Researcher: The target is a MaoC-like domain-containing protein from bacteria, and the chain shown may be one domain of it. The binder is a 91-residue minibinder, numbered like the target from the start of its own chain.
Target sequence: MSCYRTFEELSIGEELTPLIKKMTQEKINRYVSIAEDYNPIHTDEEFAKKTPFKGIIAPGYQTMAYISELMSRDFGNAWYIGGKLDIRMVKVVRPGDLLTARAKVVDKKEEDGKNIAVFEVHLVNQNNEDVIIGSAEAAFPKNN
Starting binder: MADRRVRVDLGRPDASAVDAPLSPAEAFLEFLAGEASSLPKKDDASGAVAERKRLLRALVRRAEKELPKKRVKRYEKRIKKIMEAISDFSD

Computed backbone of the complex, before any changes:
């Protein structure tokens, strides 16, 4: 049975259970194929070593999917139907990085006839450095 | 790499934006590619992976209806690849 969180259940200041994911070269290769992002910095180790990053880096847009996975885990269609994401990608991700997606409730409001929960979101690496920072919203239909 | 801002509006695919020369539809397609690529190859015993795949398929179908028809036609190969990726990992 699905265990989606409800709007009424959320408290300002509450942190969702973090989601931990490992970025692997296999996952990078899968994104590259789907997105047709053939920049060799993502897949060619010899090329990537010669760049300022001195190694392979993951595509930036790929990493935000872990924040979306966290949100969809707890909120389902409150995320996918009316959700919003507003983030900055502030650090590169490398194969082997262990990433933790975090979200904390910072506001609850009504907007356009919907209940909106607002989150501060982070994706942090194994060194506790931010990779992504920003905000997300989940939109709940009114329960009456 | 330079600091990059990304905004995604899941209820309005044509309102997404990035700090790059991408149209709103292209920004949303990059988001969908990320979603599809993040799916595990195999469903887990809890059914959570299968549920997310179901929600993602619905999201893609809604985006096809809500995006301008010439945008959908321009990107139909990308959309097909995304749907296949969602389905191919639903074992």
């Amino acid at each position: 049975m699905s265990c989606y969180r409800t709007f009424e259940e959320l408290s300002i200041g509450e942190e969702l259970t973090p989601l931990i994911k490992k970025m692997t070269q296999e996952k990078i290769n899968r994104y590259v194929s789907i997105a047709e992002d053939y920049n060799p910095i993502h897949t060619d180790e010899e090329f990537a070593k010669k760049t300022p990053f001195k190694g392979i880096i993951a595509p930036g847009y790929q990493t935000m999917a872990y924040i979306s996975e966290l949100m969809s885990r707890d909120f389902g269609n409150a995320w996918y139907i009316g959700g919003k994401l507003d983030i900055r990608m502030v650090k590169v991700v490398r194969p082997g990085d262990l990433l933790t997606a975090r979200a904390k409730v910072v506001d609850k409001k009504e907007e356009d006839g919907k209940n909106i929960a607002v989150f501060e979101v982070h994706l942090v690496n194994q060194n506790n450095e931010d990779v992504i920072i920003g905000s997300a919203e989940a939109a709940f239909p009114k329960n009456n | 790499m330079a600091d990059r801002r990304v905004r995604v509006d899941l209820g309005r695919p044509d309102a997404s934006a990035v700090d790059a020369p991408l149209s709103p539809a292209e920004a949303f397609l990059e988001f969908l590619a990320g979603e599809a690529s993040s799916l595990p190859k195999k469903d887990d015993a809890s059914g959570a992976v299968a549920e997310r795949k179901r929600l993602l398929r619905a999201l893609v179908r809604r985006a096809e209806k809500e995006l301008p028809k010439k945008r959908v036609k321009r990107y139909e190969k990308r959309i097909k690849k995304i749907m296949e990726a969602i389905s191919d990992f639903s074992d």
What does the site look like, and how does the starting binder sit on it?

Modeller: Every structure and binding effect discussed here is computed; none has been measured. The site combines target helices, rich in tyrosine (Tyr31, Tyr61, Tyr80), with a strand running from Lys84 to Met89. The binder's first strand pairs with that target strand through backbone hydrogen bonds. Its helix 1 lies over Tyr31, Tyr61 and Met64, helix 2 over Glu69 and Tyr80, and helix 3 near Ser33 to Glu36. This starting design is the first baseline.

Researcher: The first design has three changes: Gly11Glu/Glu30Leu/Ser37Ala. Position 11 is in a loop after the first strand, and 30 and 37 are in helix 1. What happens?

Modeller: Together they are predicted to strengthen binding, so all three carry forward into a new baseline. Glu11 keeps the backbone hydrogen bond to target Ile81 and adds a salt bridge with target Lys114. At 30, the glutamate's hydrogen bond to target Tyr31 gives way to one from the leucine's backbone, while packing on target Tyr61 remains. Ala37 still touches Tyr31 but no longer Arg30. The new pairing of opposite charges at 11 may help, but the changes came together, so none can be credited alone.

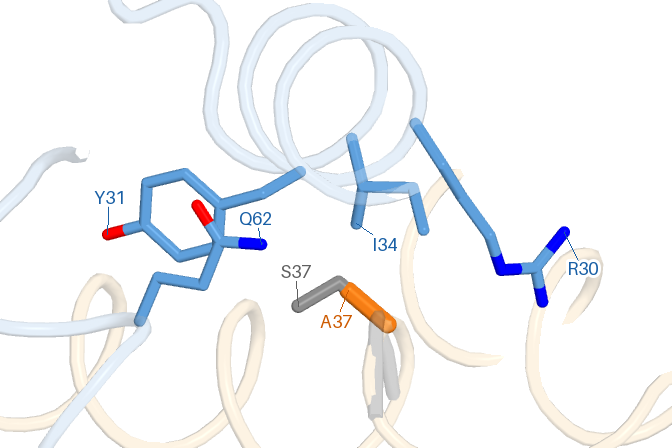
Close-up of Ser37Ala near target Arg30, Tyr31, Ile34 and Gln62, with the old side chain gray, the new one orange and the target blue. In every panel, a dashed line is a polar contact in that particular model; only those that persist from model to model count as bonds in the text.

Researcher: Next is Ala2Ile, in the loop before the first strand. Does a bigger side chain there matter?

Modeller: The change is predicted to leave binding about the same, so the baseline stays. Ala2 only grazes target Met89 and Val90, whereas Ile2 packs against both and also reaches Phe53, Lys91 and Val92. Meanwhile, binder Leu22 loses its contact with target Tyr61. That loss may offset the extra nonpolar contact at the edge.

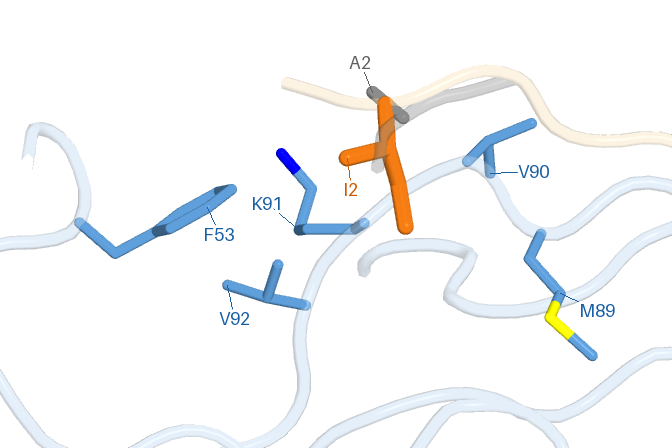
Close-up of Ala2Ile with target Phe53, Met89, Val90, Lys91 and Val92.

Researcher: Now Leu10Arg, in the loop just after the first strand. How does the site take a positive charge?

Modeller: This design is predicted to weaken binding, and the baseline is kept. Leu10 packs on target Trp79, Tyr80 and Gly83 and shares a backbone hydrogen bond with Gly83. Arg10 keeps no steady contact with the target, and the whole binder shifts in its modelled pose. A likely reason is that a long, charged side chain is a poor substitute for leucine beside two aromatic rings.

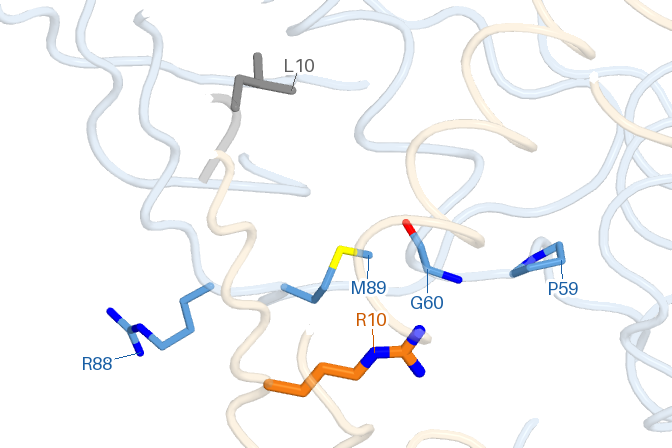
Close-up of Leu10Arg, the old binder laid onto the new pose, with target Pro59, Gly60, Arg88 and Met89.

Researcher: What about Asp3Asn/Ser16Val/Ala17Glu? Position 3 is at the start of the strand pairing, and 16 and 17 are in a loop.

Modeller: Binding is predicted to be essentially unchanged, and the baseline stands. Asn3 loses the salt bridge that Asp3 makes with target Arg88, but it keeps the backbone hydrogen bond to Met89. Positions 16 and 17 have no steady target contact before or after. Binder Arg7 gains a salt bridge with target Asp86, which may compensate for the charge pair lost at 3.

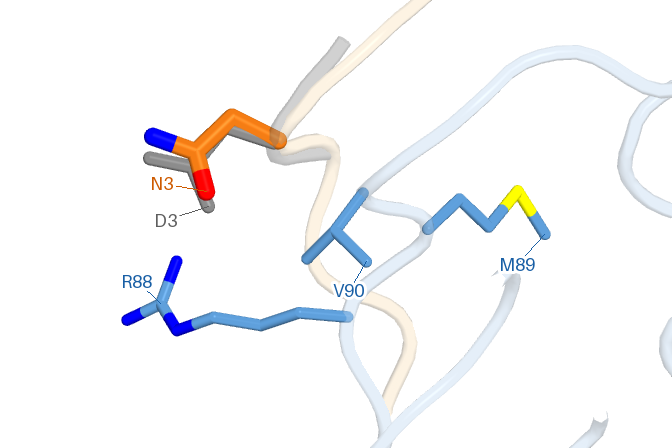
Close-up of Asp3Asn with target Arg88, Met89 and Val90.

Researcher: Then Leu30Trp/Gly34Met/Lys81Gln, two changes in helix 1 and one in helix 3?

Modeller: The trio is predicted to weaken binding, so none of it is kept. Trp30 still packs on target Tyr61 but loses the backbone hydrogen bond to Tyr31. Met34 gains broad contact, touching Tyr31, Tyr61, Gln62, Met64 and Ala65, where Gly34 barely reached the target. Gln81 keeps a hydrogen bond to target Glu36 but loses the salt bridge with it and the hydrogen bond to the backbone of Ser33. The lost charge pair is one plausible cost, though the larger side chains in helix 1 could also be to blame.

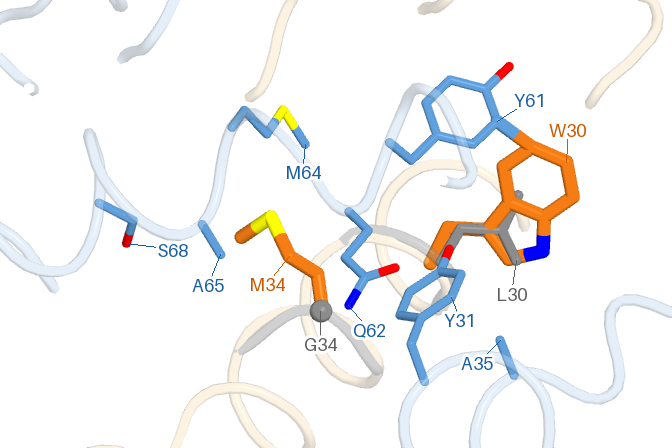
Close-up of Leu30Trp/Gly34Met with target Tyr31, Ala35, Tyr61, Gln62, Met64, Ala65 and Ser68.

Researcher: Ala36Glu is a single change in helix 1, close to target Arg30 and Ile34. What does it do?

Modeller: It is predicted to weaken binding by a large margin, and the baseline is unchanged. Neither Ala36 nor Glu36 does more than graze the two target residues. Elsewhere, binder Ala85 loses its backbone hydrogen bond to Arg30, and binder Arg74 loses its salt bridge with target Glu36. Glutamate is bigger and charged, which may suit this spot badly, but the contacts don't account for so large a drop.

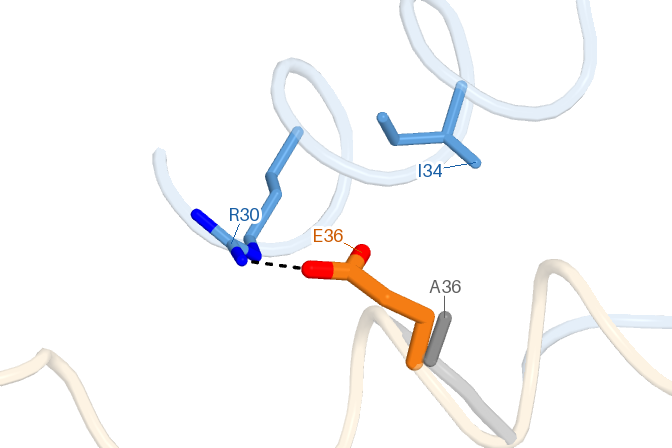
Close-up of Ala36Glu with target Arg30 and Ile34.

Researcher: Moving to helix 2, what about Arg62Phe?

Modeller: It is predicted to weaken binding, and Arg62 stays. The arginine side chain hydrogen-bonds to the backbone of target Tyr80, while Phe62 has no steady contact with the target at all. The simplest inference is that phenylalanine, with a nonpolar side chain, can't replace that hydrogen bond.

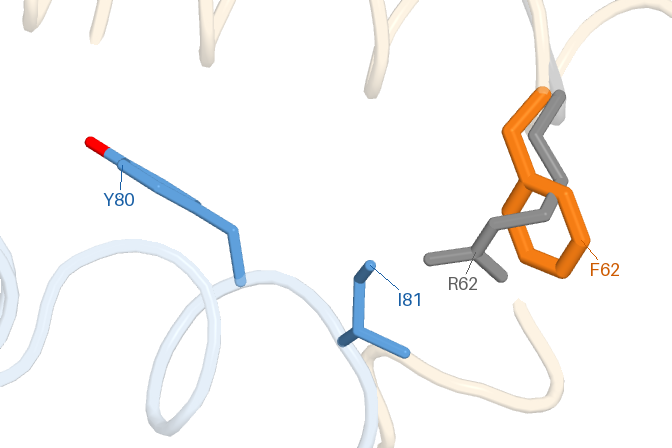
Close-up of Arg62Phe with target Tyr80 and Ile81.

Researcher: And Arg52Leu, also in helix 2?

Modeller: That design is predicted to weaken binding greatly, so the baseline keeps its arginine. Arg52 forms a salt bridge with target Glu69 and hydrogen bonds to Ser72 and Tyr80. Leu52 holds on to none of these. Leucine has no charge to pair with Glu69, which probably explains much of the loss.

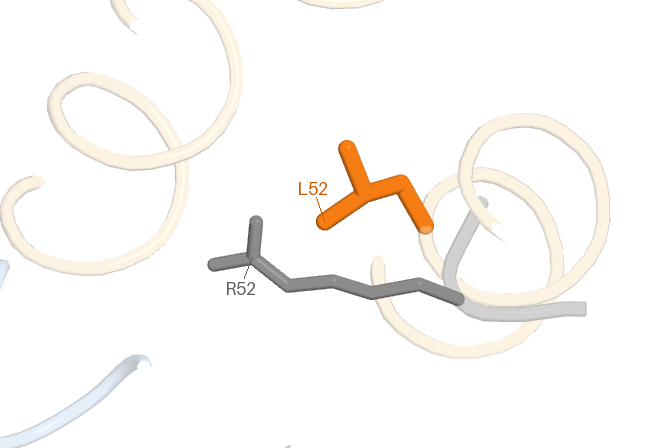
Close-up of Arg52Leu, the old binder laid onto the new pose, with no target residue close enough to be drawn.

Researcher: Arg4Leu swaps a charged residue for a nonpolar one in the first strand. What follows?

Modeller: Binding is predicted to stay about the same, and the change isn't carried forward. The baseline contact at this position is a backbone hydrogen bond with target Met89, and Leu4 retains it while adding some packing on Met89. Because the main contact comes from the backbone, the side chain may have some freedom here.

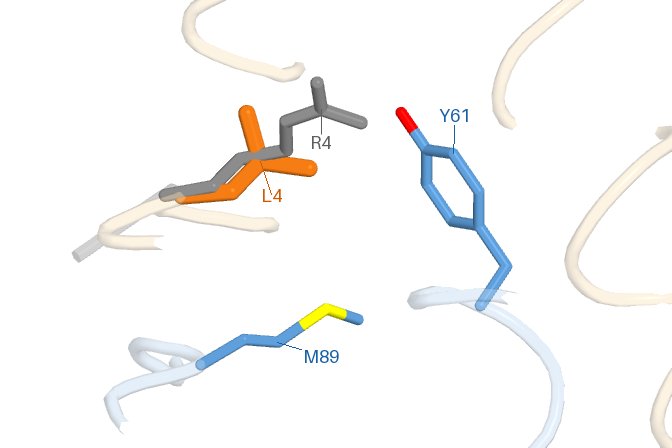
Close-up of Arg4Leu with target Tyr61 and Met89.

Researcher: Consider Arg7His/Leu30Val/Arg62Ala, spread over the first strand, helix 1 and helix 2.

Modeller: The combination is predicted to weaken binding, and the baseline remains. His7 only brushes target Asp86, where Arg7 packs on it. Val30 still packs on Tyr61 but loses the backbone hydrogen bond to Tyr31. Ala62 loses the hydrogen bond to the backbone of Tyr80. Since Arg62Phe alone also costs that bond and weakens predicted binding, position 62 is a reasonable suspect, but the three effects can't be separated.

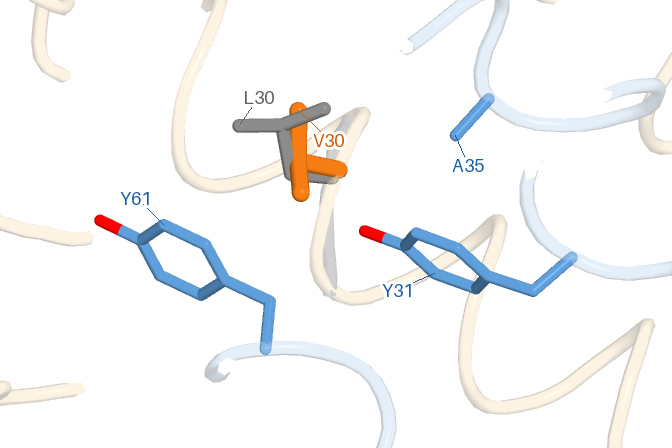
Close-up of Leu30Val with target Tyr31, Ala35 and Tyr61.

Researcher: Ala27Asn is near the start of helix 1, beside target Tyr61. How does it fare?

Modeller: It is predicted to make no real difference, so Ala27 stays in the baseline. Ala27 barely meets Tyr61, while Asn27 packs on it and forms a hydrogen bond with it. At the same time, binder Val18 gives up its own packing on Tyr61, so one contact may simply be traded for another.

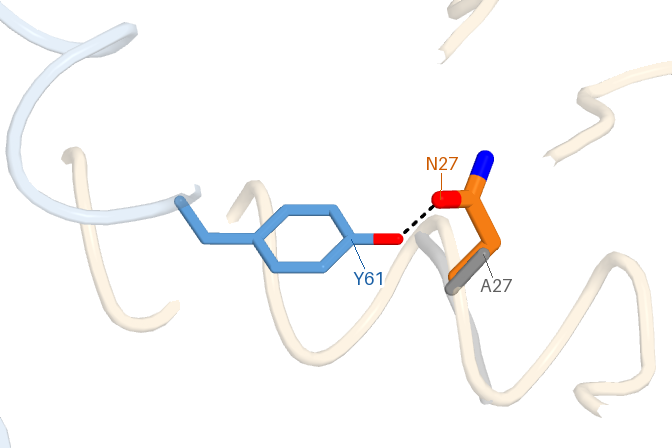
Close-up of Ala27Asn with target Tyr61.

Researcher: Here Leu10Arg returns in company: Arg4Gln/Leu10Arg/Arg78His, with 78 in helix 3.

Modeller: The trio is predicted to weaken binding by a wide margin, and nothing is kept. Gln4 loses the backbone hydrogen bond to target Met89, and Arg10 again loses the contacts with Trp79, Tyr80 and Gly83. His78 does gain packing on target Ala35 and a hydrogen bond to its backbone. Leu10Arg weakens predicted binding by itself, so it probably contributes here, though the other two may add to the loss.

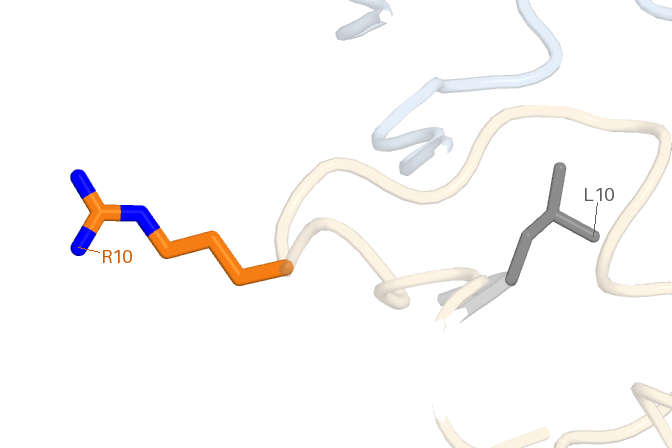
Close-up of Leu10Arg, the old binder laid onto the new pose, with no target residue close enough to be drawn.

Researcher: Glu51Gln, in helix 2, removes a charge but keeps a similar size. What is the result?

Modeller: Predicted binding is nearly unchanged, and the baseline keeps Glu51. The glutamate packs on target Tyr4 and hydrogen-bonds to it, while Gln51 hardly touches that residue. The contact with Tyr4 therefore seems to add little to predicted binding.

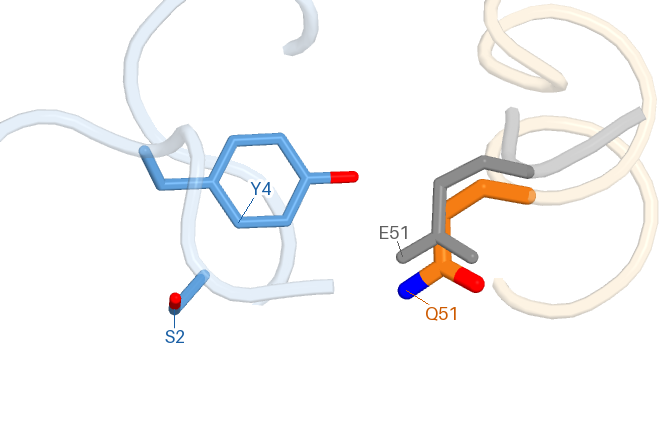
Close-up of Glu51Gln with target Ser2 and Tyr4.

Researcher: What about Arg62Gln/Arg78Tyr/Ala85Leu, one change in helix 2 and two in helix 3?

Modeller: Together they are predicted to weaken binding severely, so the baseline holds. Gln62 loses the hydrogen bond to the backbone of target Tyr80. Tyr78 gains packing on target Ala35. Leu85 still packs on target Ile34 but gives up its backbone hydrogen bond to Arg30. The loss at 62 fits the earlier changes there, but the larger side chain at 85 may matter too, and the design can't tell them apart.

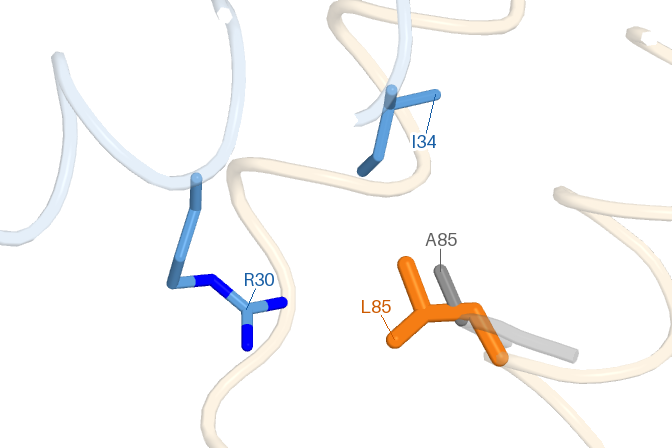
Close-up of Ala85Leu with target Arg30 and Ile34.

Researcher: Position 27 comes up again, this time as Ala27Leu. What does leucine do beside Tyr61?

Modeller: It is predicted to strengthen binding, so Leu27 joins the baseline. Ala27 barely reaches target Tyr61, whereas Leu27 packs on it. Binder Val8 also gains packing on target Leu85. Leucine offers the tyrosine ring a larger nonpolar surface than alanine does, and it is less polar than the asparagine that made no difference here.

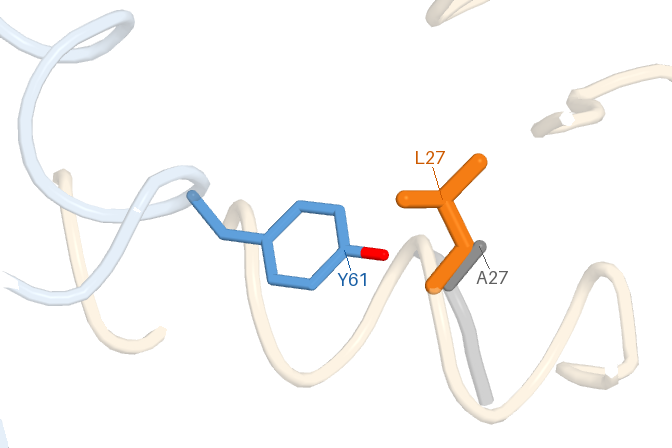
Close-up of Ala27Leu with target Tyr61.

Researcher: On that baseline, consider Asp3Asn/Glu35Ala/Leu67Ala. Position 35 is in helix 1, and 67 is in a loop.

Modeller: This design is predicted to weaken binding, and the baseline stays as it was. Asn3 replaces the salt bridge with target Arg88 by a backbone hydrogen bond to it. Ala35 loses the glutamate's hydrogen bonds to target Ser68 and Tyr80. Position 67 has no steady target contact either way. Asp3Asn was tolerated in an earlier combination, so the polar contacts lost at 35 are a likelier cause, though not an isolated one.

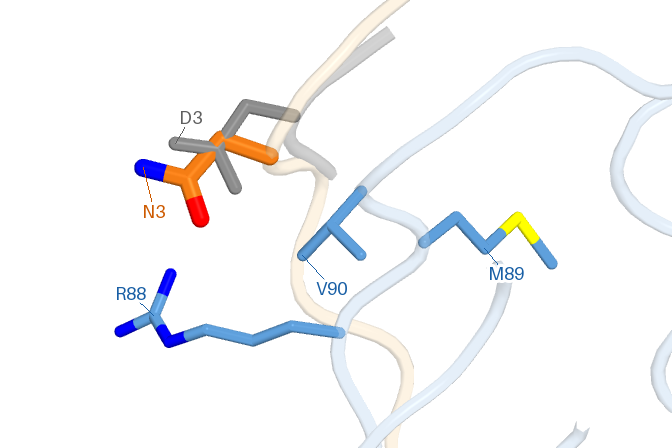
Close-up of Asp3Asn with target Arg88, Met89 and Val90.

Researcher: Which design is the best overall, then?

Modeller: It is the starting binder with Gly11Glu, Glu30Leu, Ser37Ala and Ala27Leu, and it is predicted to bind far more strongly than the start.
Final binder: MADRRVRVDLERPDASAVDAPLSPAELFLLFLAGEAASLPKKDDASGAVAERKRLLRALVRRAEKELPKKRVKRYEKRIKKIMEAISDFSD

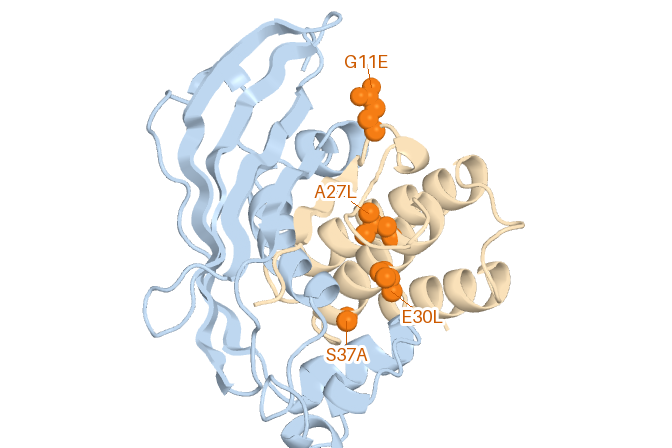
The whole final complex, with the target pale blue, the binder pale orange and the side chains that differ from the start shown as orange spheres.

Researcher: What does this target want from a binder?

Modeller: The predictions favor nonpolar side chains against the target's aromatic residues. Leucine suits binder position 10, beside Trp79 and Tyr80, and position 27, beside Tyr61. Leucine at 30 belongs to the best design, but its own share is unproven, as is the harm from tryptophan or valine there.

They also favor arginine in helix 2. Arg52 faces Glu69, and leucine in its place is very costly. Arg62 reaches the backbone of Tyr80; phenylalanine alone weakens predicted binding, and alanine and glutamine appear only in weakened combinations. Glu35 and Lys81 look worth keeping for their polar contacts, with less certainty, because their replacements were never tested alone. Glu11, opposite Lys114, is promising on the same terms.

Some positions look forgiving. Ala2Ile, Arg4Leu and Glu51Gln each leave predicted binding about unchanged, so a gained or lost contact at the edge need not matter.

What to avoid is a positive charge at 10, glutamate at 36, and nonpolar replacements for the arginines at 52 and 62. Changes at 78 and 85 call for caution, since they appear only in combinations that lose heavily.